Substitutions in a minibinder against elongation factor P

The target, elongation factor P from Erythrobacteraceae (possibly a single domain of it): MGKSIASRFDHIDIEKSTLRAVIINDDELTLEMDFCLEPQHPDYEEPGEDEECCWHPGLLKFAGISKLQLDRRETDKDGIQRRFAIQKFNIEGTKFDMECEWGDIHLAARSIRVLTE

The starting design, a 94-residue minibinder: MPIKALKGNRVIGENGFIFRVYPKDPKKVEKFLEKNKKKIEELKKKVKKKPVKIRFKKGKDVFNVTAKDEEEVLEAMITGKVLFGNPEITEIEQ

Here is the predicted structure of the unmutated complex.
């Protein structure tokens, strides 16, 4: 039995975190994230002089998805944007809501997994 | 026009590092594209003039995407197939 979903975000500043990519497999949606770690996080390191945050890669994996509303915004002309700022991020029970520069994602999932390795 | 990325289990447009789709069965995706060939060609003609917004539905589940060129139209069709299997596909006016 794993830790609660809420504890998987302990010492992570979600509002400063970014989305890198949306990955779709059959029946599974994965968000490739750059998490902004807070100093109390066990993996925290002081950011480099050119970095706003201590960035740590992570994945959010959603399986058993229902009530999916996925809206991808038009990409920029060159398609070179690599970090999408997050405006809204909420996990509440089985529901996930995120609004960001990439687009908007709303869903219910039977399984929500956070992978930070 | 075939997508080179379908030769593996990954569909990649020129800007493939921000949206990645990995069909389990690429042959089913190819059949889906052939089945929808007329709709794809219609969308490709429209997208040459301006971006098109496409909606894929399966019951209450929805995937909306604004495609800016022909490659993104194909990417959208593939994604809709992978997400929903046999989605209802409509063009949404902007």
């Amino acid at each position: 039995m794993g830790k609660s979903i809420a504890s998987r975000f302990d010492h992570i500043d979600i509002e400063k975190s970014t989305l890198r990519a949306v990955i779709i497999n059959d029946d599974e949606l994965t968000l490739e994230m750059d998490f902004c770690l807070e100093p109390q996080h066990p993996d925290y390191e002081e950011p480099g002089e050119d970095e706003e945050c201590c960035w740590h890669p992570g994945l959010l994996k959603f399986a058993g998805i229902s009530k999916l509303q996925l809206d991808r915004r038009e990409t920029d002309k060159d398609g070179i944007q690599r970090r999408f700022a997050i405006q809204k991020f909420n996990i509440e029970g089985t529901k996930f809501d995120m609004e960001c520069e990439w687009g908007d994602i709303h869903l219910a999932a039977r399984s929500i997994r956070v992978l930070t390795e | 026009m075939p997508i080179k990325a379908l030769k593996g289990n990954r569909v990649i447009g020129e800007n493939g590092f921000i949206f990645r789709v990995y069909p389990k069965d690429p042959k089913k995706v190819e059949k889906f594209l052939e089945k929808n060939k007329k709709k794809i060609e219609e969308l490709k003609k429209k997208v040459k003039k301006k971006p098109v917004k496409i909606r894929f539905k399966k019951g209450k589940d929805v995937f909306n995407v604004t495609a800016k060129d022909e490659e993104e139209v194909l990417e959208a069709m593939i994604t809709g197939k992978v997400l929903f299997g046999n989605p209802e596909i409509t063009e949404i006016e902007q």

The site is built around two strands of the target, each paired backbone to backbone with a strand of the binder. Binder residues 18 to 22 run along target V22 to I24, and binder residues 62 to 66 along target L68 to R72. The binder's second helix lies over both. The target offers hydrophobic side chains here, including I24, L68, L70 and W102, with charged ones such as D26, D27, E32 and R72 around them.

Nothing here comes from experiment: the structures and the effects on binding are all computed. Each mutant is made from the running best and compared with it.

We begin with R20M and F63Y. Binder R20 pairs its backbone with target V22 and I24, rests on I23 and forms a salt bridge with E32, while binder F63 lies against target L70. The predicted effect is positive, and this mutant becomes the running best. M20 keeps the pairing and the I23 contact but gives up the salt bridge, and Y63 stays on L70. Nearby, binder F17 settles against target L19, R20 and A21. Either substitution could be responsible.

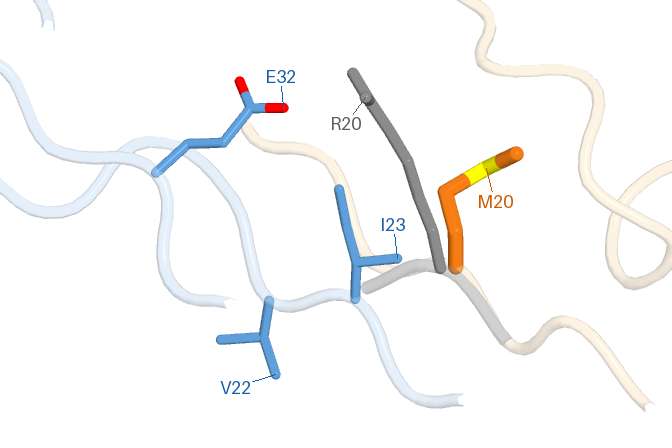
R20M beside target V22, I23 and E32, with the old side chain in gray, the new one in orange and target residues in blue. In every panel, a dashed line is a polar contact in that particular model; the text counts only contacts that most of the models share.

K24R alters a binder lysine that touches target D26 and D27, with a backbone hydrogen bond to the first and a salt bridge to the second. The mutant ranks worse. Arginine holds on to D26 but loses D27, which suggests that this acidic loop needs the positive charge placed where lysine puts it.

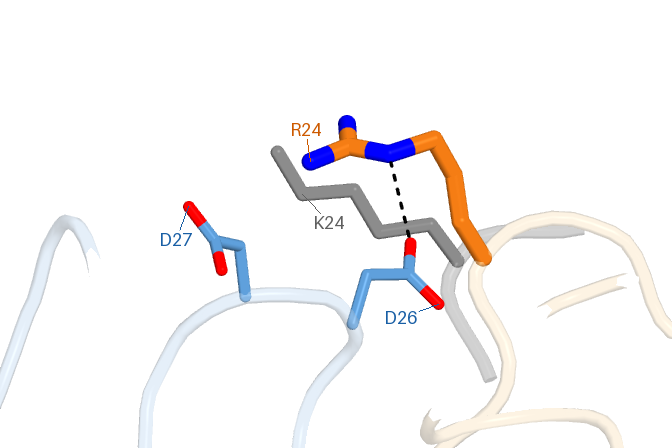
K24R with target D26 and D27.

D61V and L83Y come together. Binder D61 hydrogen-bonds to the backbone of target K67 and L68, and binder L83 sits on target I24. The pair is expected to hurt badly. V61 still touches L68 but cannot make the hydrogen bonds, Y83 reaches the backbone of target V22, and the binder shifts. Both the lost polar anchor and the added bulk are plausible causes.

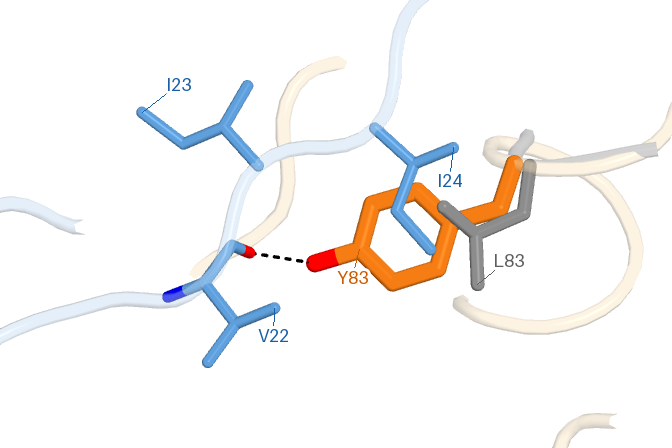
L83Y near target V22, I23 and I24, with the old binder laid onto the new pose.

D61V on its own replaces the same aspartate, the one bonded to the backbone of target K67 and L68. It ranks far worse, and the complex can no longer be modelled with confidence. This substitution is therefore damaging even without L83Y. The carboxylate probably secures one end of the strand pairing by accepting backbone hydrogen bonds, which valine's side chain cannot do.

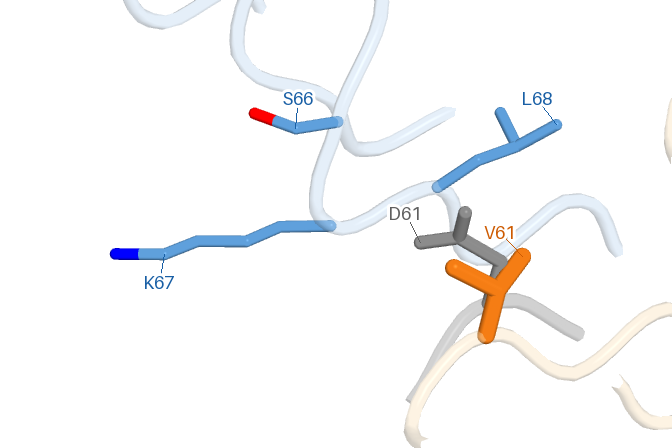
D61V near target S66, K67 and L68, with the mutant laid onto the earlier design's pose.

V62Q and Y63D change neighbors on that binder strand. V62 pairs with target L68 and L70 and touches Q69, and Y63 covers target L70. The predicted effect is strongly negative. Q62 adds a hydrogen bond to Q69 and D63 a salt bridge to target R72, but binder E75 loses its own bridge to that arginine. The new polar contacts may be poor payment for putting a charge against a leucine and removing a good strand former like valine.

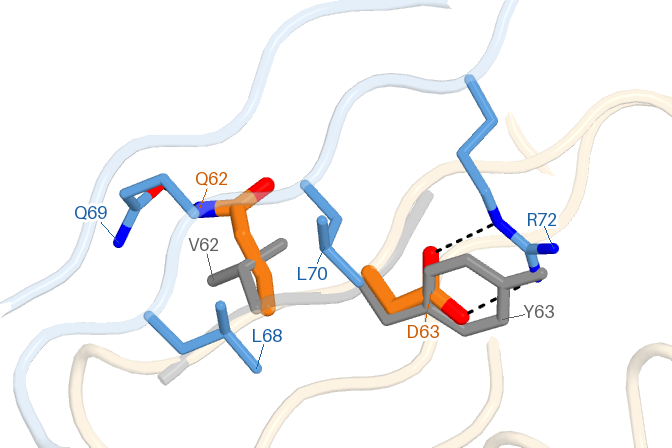
V62Q and Y63D with target L68, Q69, L70 and R72.

I18P falls in the binder loop leading into the other paired strand. In the running best, I18 makes backbone hydrogen bonds with target R20 and V22 and leans on A21. The mutant ranks better and is carried forward. P18 keeps the V22 bond, lies against target F84 and makes a backbone hydrogen bond to W102, while binder F17 leaves target residues 19 to 21. Isoleucine had these same contacts in the starting design, so proline may help by stiffening the loop in that arrangement.

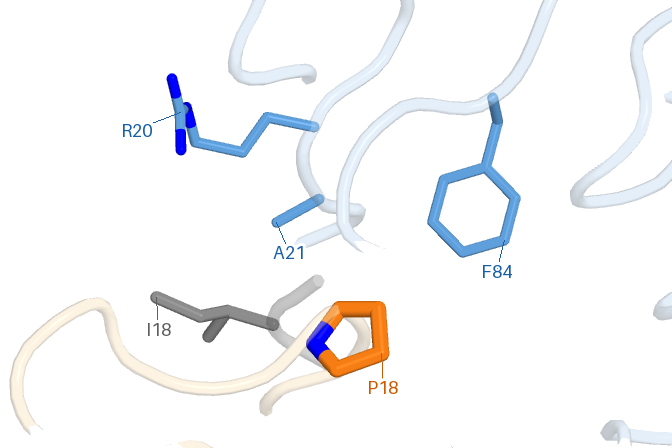
I18P with target R20, A21 and F84.

Next are K60T and Y63M. Binder K60 makes a backbone hydrogen bond to target Q69, and binder Y63 rests on target L70. Together they are expected to hurt a great deal. Both contacts survive, although binder K24 loses target D27 and binder V82 loses target N25. The local contacts do not explain so large a drop, though methionine may cover L70 less well than a ring does.

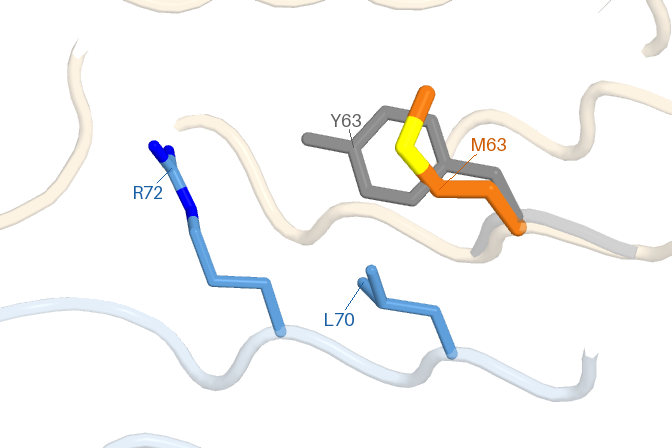
Y63M with target L70 and R72.

In the mutant with R10N and F19L, binder R10 only grazes target G79, whereas binder F19 nestles among target V22, I24, R72 and W102. The ranking is essentially unchanged, and the running best stays. N10 makes no lasting contact, and L19 keeps all those neighbors except W102. A smaller hydrophobic side chain seems adequate at position 19, at least alongside R10N.

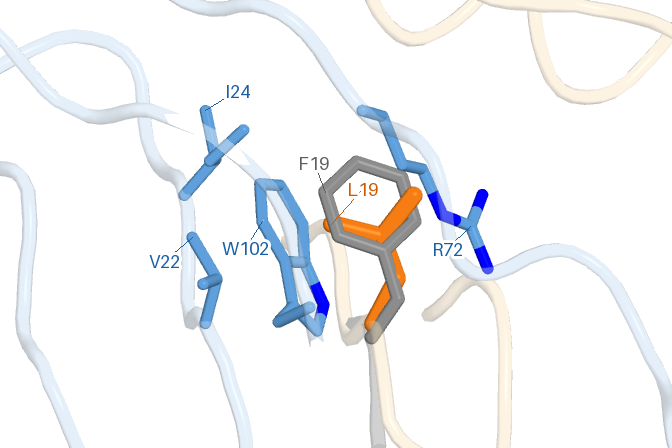
F19L among target V22, I24, R72 and W102.

N9I and V21P involve binder residues with little direct contact: N9 has no steady partner, and V21 just brushes target I24. This mutant ranks far worse. Neither new residue engages the target, the pose shifts, and binder P18, Y22 and K24 lose interactions with target W102, I23 and D26, respectively. Proline is the likelier culprit, since it removes a backbone NH in the middle of a paired strand, but it is not tested alone.

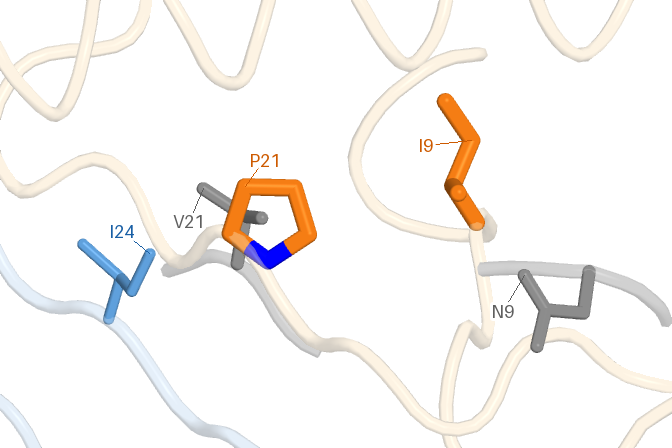
N9I and V21P, with target I24 drawn and the old binder laid onto the new pose.

M20R restores the starting residue, and K35E comes with it. Binder M20 pairs with target V22 and I24 and touches I23, while K35, in the binder's first helix, has no stable contact with the target. The predicted effect is positive, and both go into the running best. R20 keeps methionine's contacts and recovers the salt bridge to target E32, and E35 stays clear of the target. The bridge is the natural explanation, though an indirect contribution from E35 cannot be excluded.

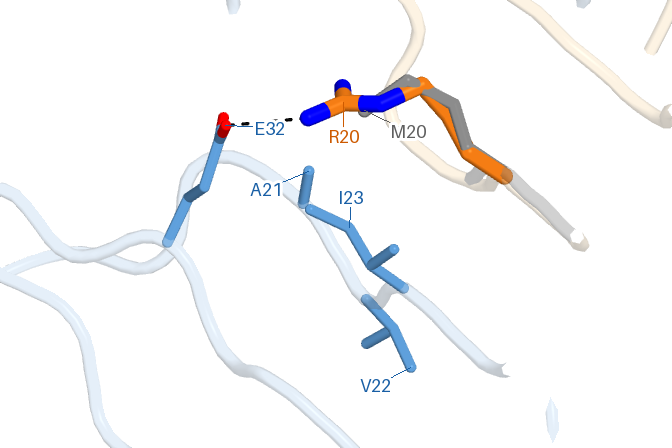
M20R with target A21, V22, I23 and E32.

E72R and T79S both lie in the binder's second helix, where E72 lightly touches target T75 and K77, and T79 skims target I24. They are expected to hurt. Neither replacement keeps a steady contact, and binder K68 loses a hydrogen bond to target T75. A positive charge near target K77 may be unwelcome, and serine offers I24 less surface than threonine.

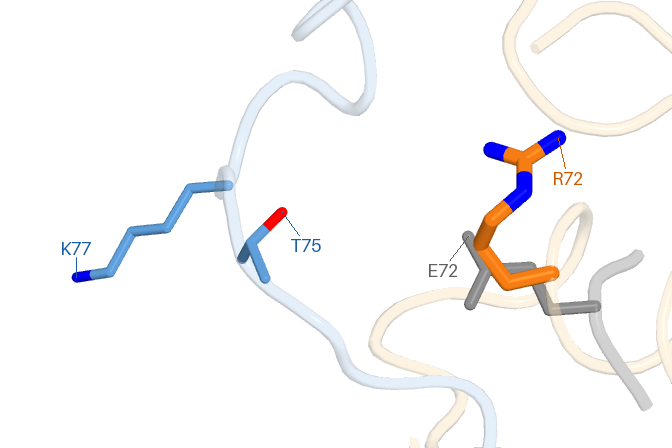
E72R with target T75 and K77.

Then come R20Q and V82M. Binder R20 bridges to target E32 from its place on the strand, and binder V82 sits against target N25 and D26. The mutant ranks worse. Q20 preserves the pairing and the I23 contact without the bridge, M82 touches target I24 instead of N25 and D26, and binder K24 loses its bridge to target D27. Weaker charge pairing with this acidic patch is a likely cause.

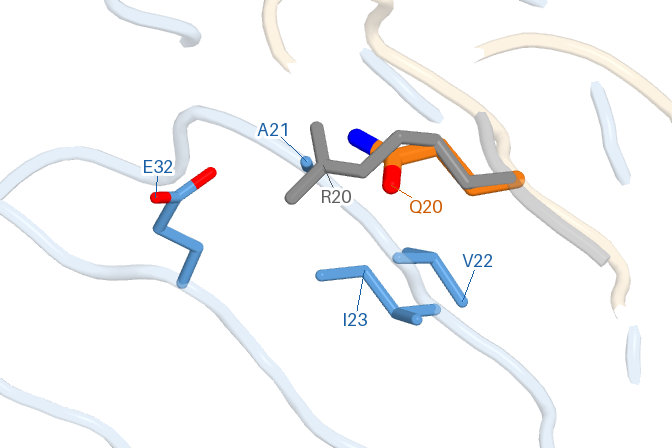
R20Q with target A21, V22, I23 and E32.

M1Y changes the binder's N-terminal residue, which in the running best lies against target D76 and K77. Here the predicted effect is negative. Tyrosine finds no stable partner, binder P18 loses target G79, and binder Y63 loses a hydrogen bond it has been making to target R72. Flexible methionine may fit this loop better than a rigid ring, although a chain end is hard to interpret.

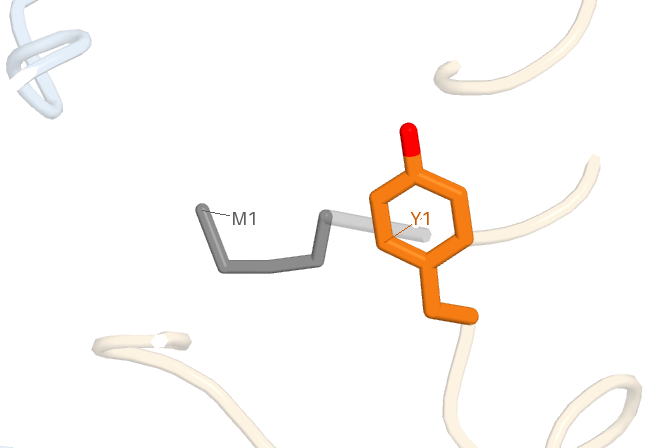
M1Y with the old binder laid onto the new pose and no target residue close enough to be drawn.

R20L and V82E return to the binder arginine that meets target I23 and E32 and the binder valine beside target N25 and D26. This combination ranks far worse. L20 retains only the backbone pairing, E82 makes no steady contact, and binder K24 loses its bonds to target D26 and D27. Removing a positive charge and adding a negative one probably both work against such an acidic surface.

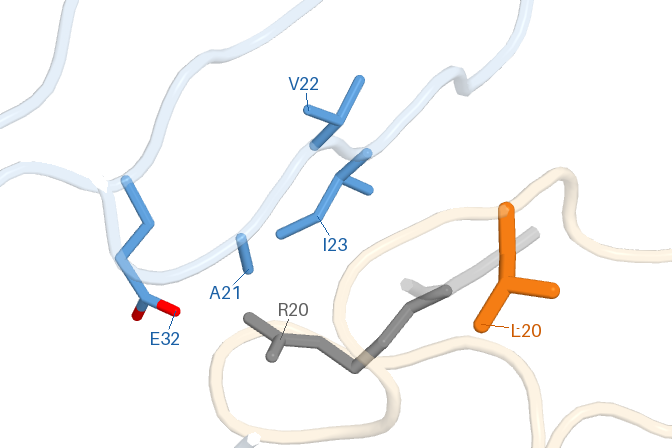
R20L with target A21, V22, I23 and E32.

P18L is paired with V82I. Binder P18 now touches target E74, G79 and F84, with backbone bonds to V22 and W102, and binder V82 touches target N25 and D26. The substitutions are expected to hurt. I82 keeps valine's contacts, but L18 is left with backbone bonds to target R20 and V22. The pose moves, binder F17 returns to target residues 19 to 21, and binder R20 loses target I23 and E32. This fits the idea that proline holds the loop in place.

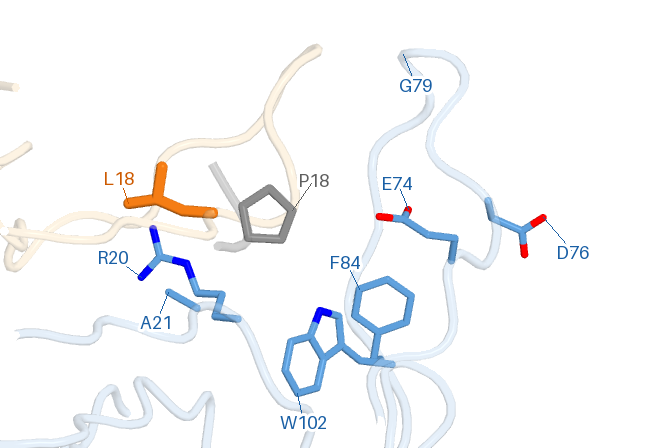
P18L with target R20, A21, E74, D76, G79, F84 and W102.

V21Y and L83M enlarge or lengthen two binder side chains that both contact target I24. The mutant ranks worse. M83 extends to target L68 and L70 as well, but Y21 makes only glancing contact with I24 and N25. The binder shifts, and its P18 loses target V22, E74 and G79. There may be too little room around I24 for the added bulk.

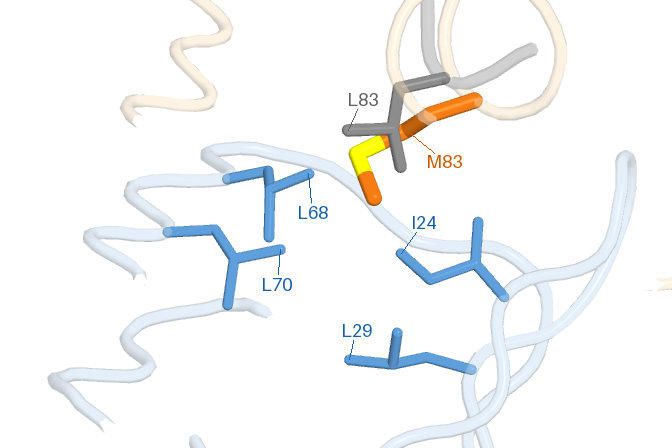
L83M with target I24, L29, L68 and L70.

F17K and P18I alter adjacent residues of the binder loop. F17 rests on target I80, and P18 sits among target E74, G79 and F84. Their predicted effect is negative. K17 gives up I80 for faint contacts with target R20, A21 and D76. In a shifted pose, I18 still touches target E74, T75, F84 and W102, so the cost may lie in a looser loop or the missing phenylalanine.

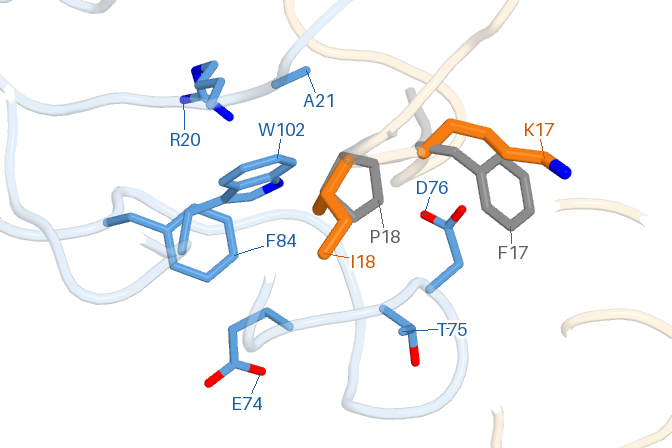
P18I and F17K with target R20, A21, E74, T75, D76, F84 and W102.

F17Y and D61R replace the binder phenylalanine on target I80 and the binder aspartate bonded to the backbone of target K67 and L68. The result ranks worse. Y17 moves to target G79, R61 touches target S66 without making the hydrogen bonds, and binder K24 loses its bonds to target D26 and D27. Like valine, arginine cannot accept hydrogen bonds through its side chain, which may account for the loss, though F17Y could share in it.

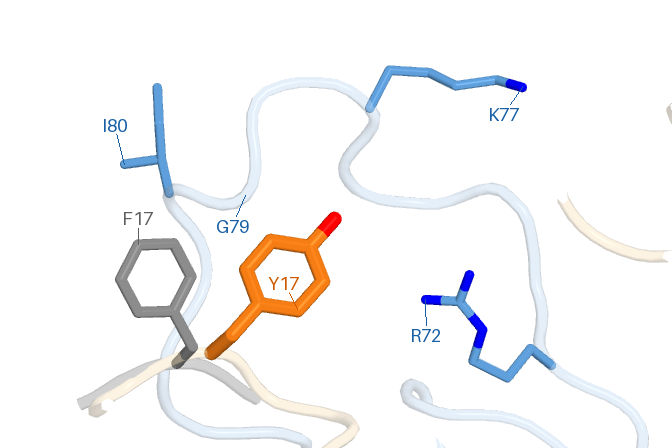
F17Y with target R72, K77, G79 and I80.

The best design overall is the running best left by M20R and K35E: MPIKALKGNRVIGENGFPFRVYPKDPKKVEKFLEENKKKIEELKKKVKKKPVKIRFKKGKDVYNVTAKDEEEVLEAMITGKVLFGNPEITEIEQ

It differs from the start by I18P, K35E and F63Y, ranks far better, and has a confidently predicted interface. Of these substitutions, only I18P was shown to help by itself.

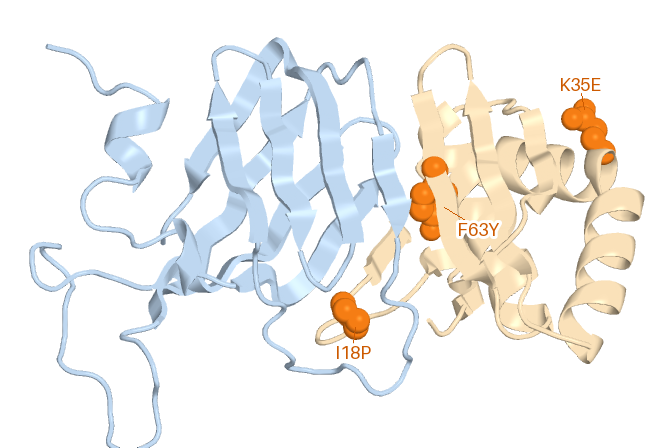
The whole final complex, with the target in pale blue, the binder in pale orange and the side chains that differ from the start as orange spheres.

The predictions favor a binder that pairs with both target strands, along V22 to I24 and L68 to R72, and keeps its own strands regular. The clearest side-chain preferences are aspartate at binder 61 for the backbone of target K67 and L68, proline at 18 beside target F84 and W102, and lysine at 24 for target D27. Methionine at binder 1 is also preferred to tyrosine.

With less certainty, since the substitutions came in pairs, they favor arginine at binder 20 for target E32, an aromatic ring at 63 over target L70, with tyrosine also able to bond to R72, and phenylalanine at 17 on target I80. Binder 19 appears to accept phenylalanine or leucine, while 21, 82 and 83 do best with modest aliphatic side chains near target I24 to D26. The things to avoid are proline within a paired strand, extra bulk around target I24, an acid facing target L70 or the D26–D27 loop, and loss of the carboxylate at binder 61.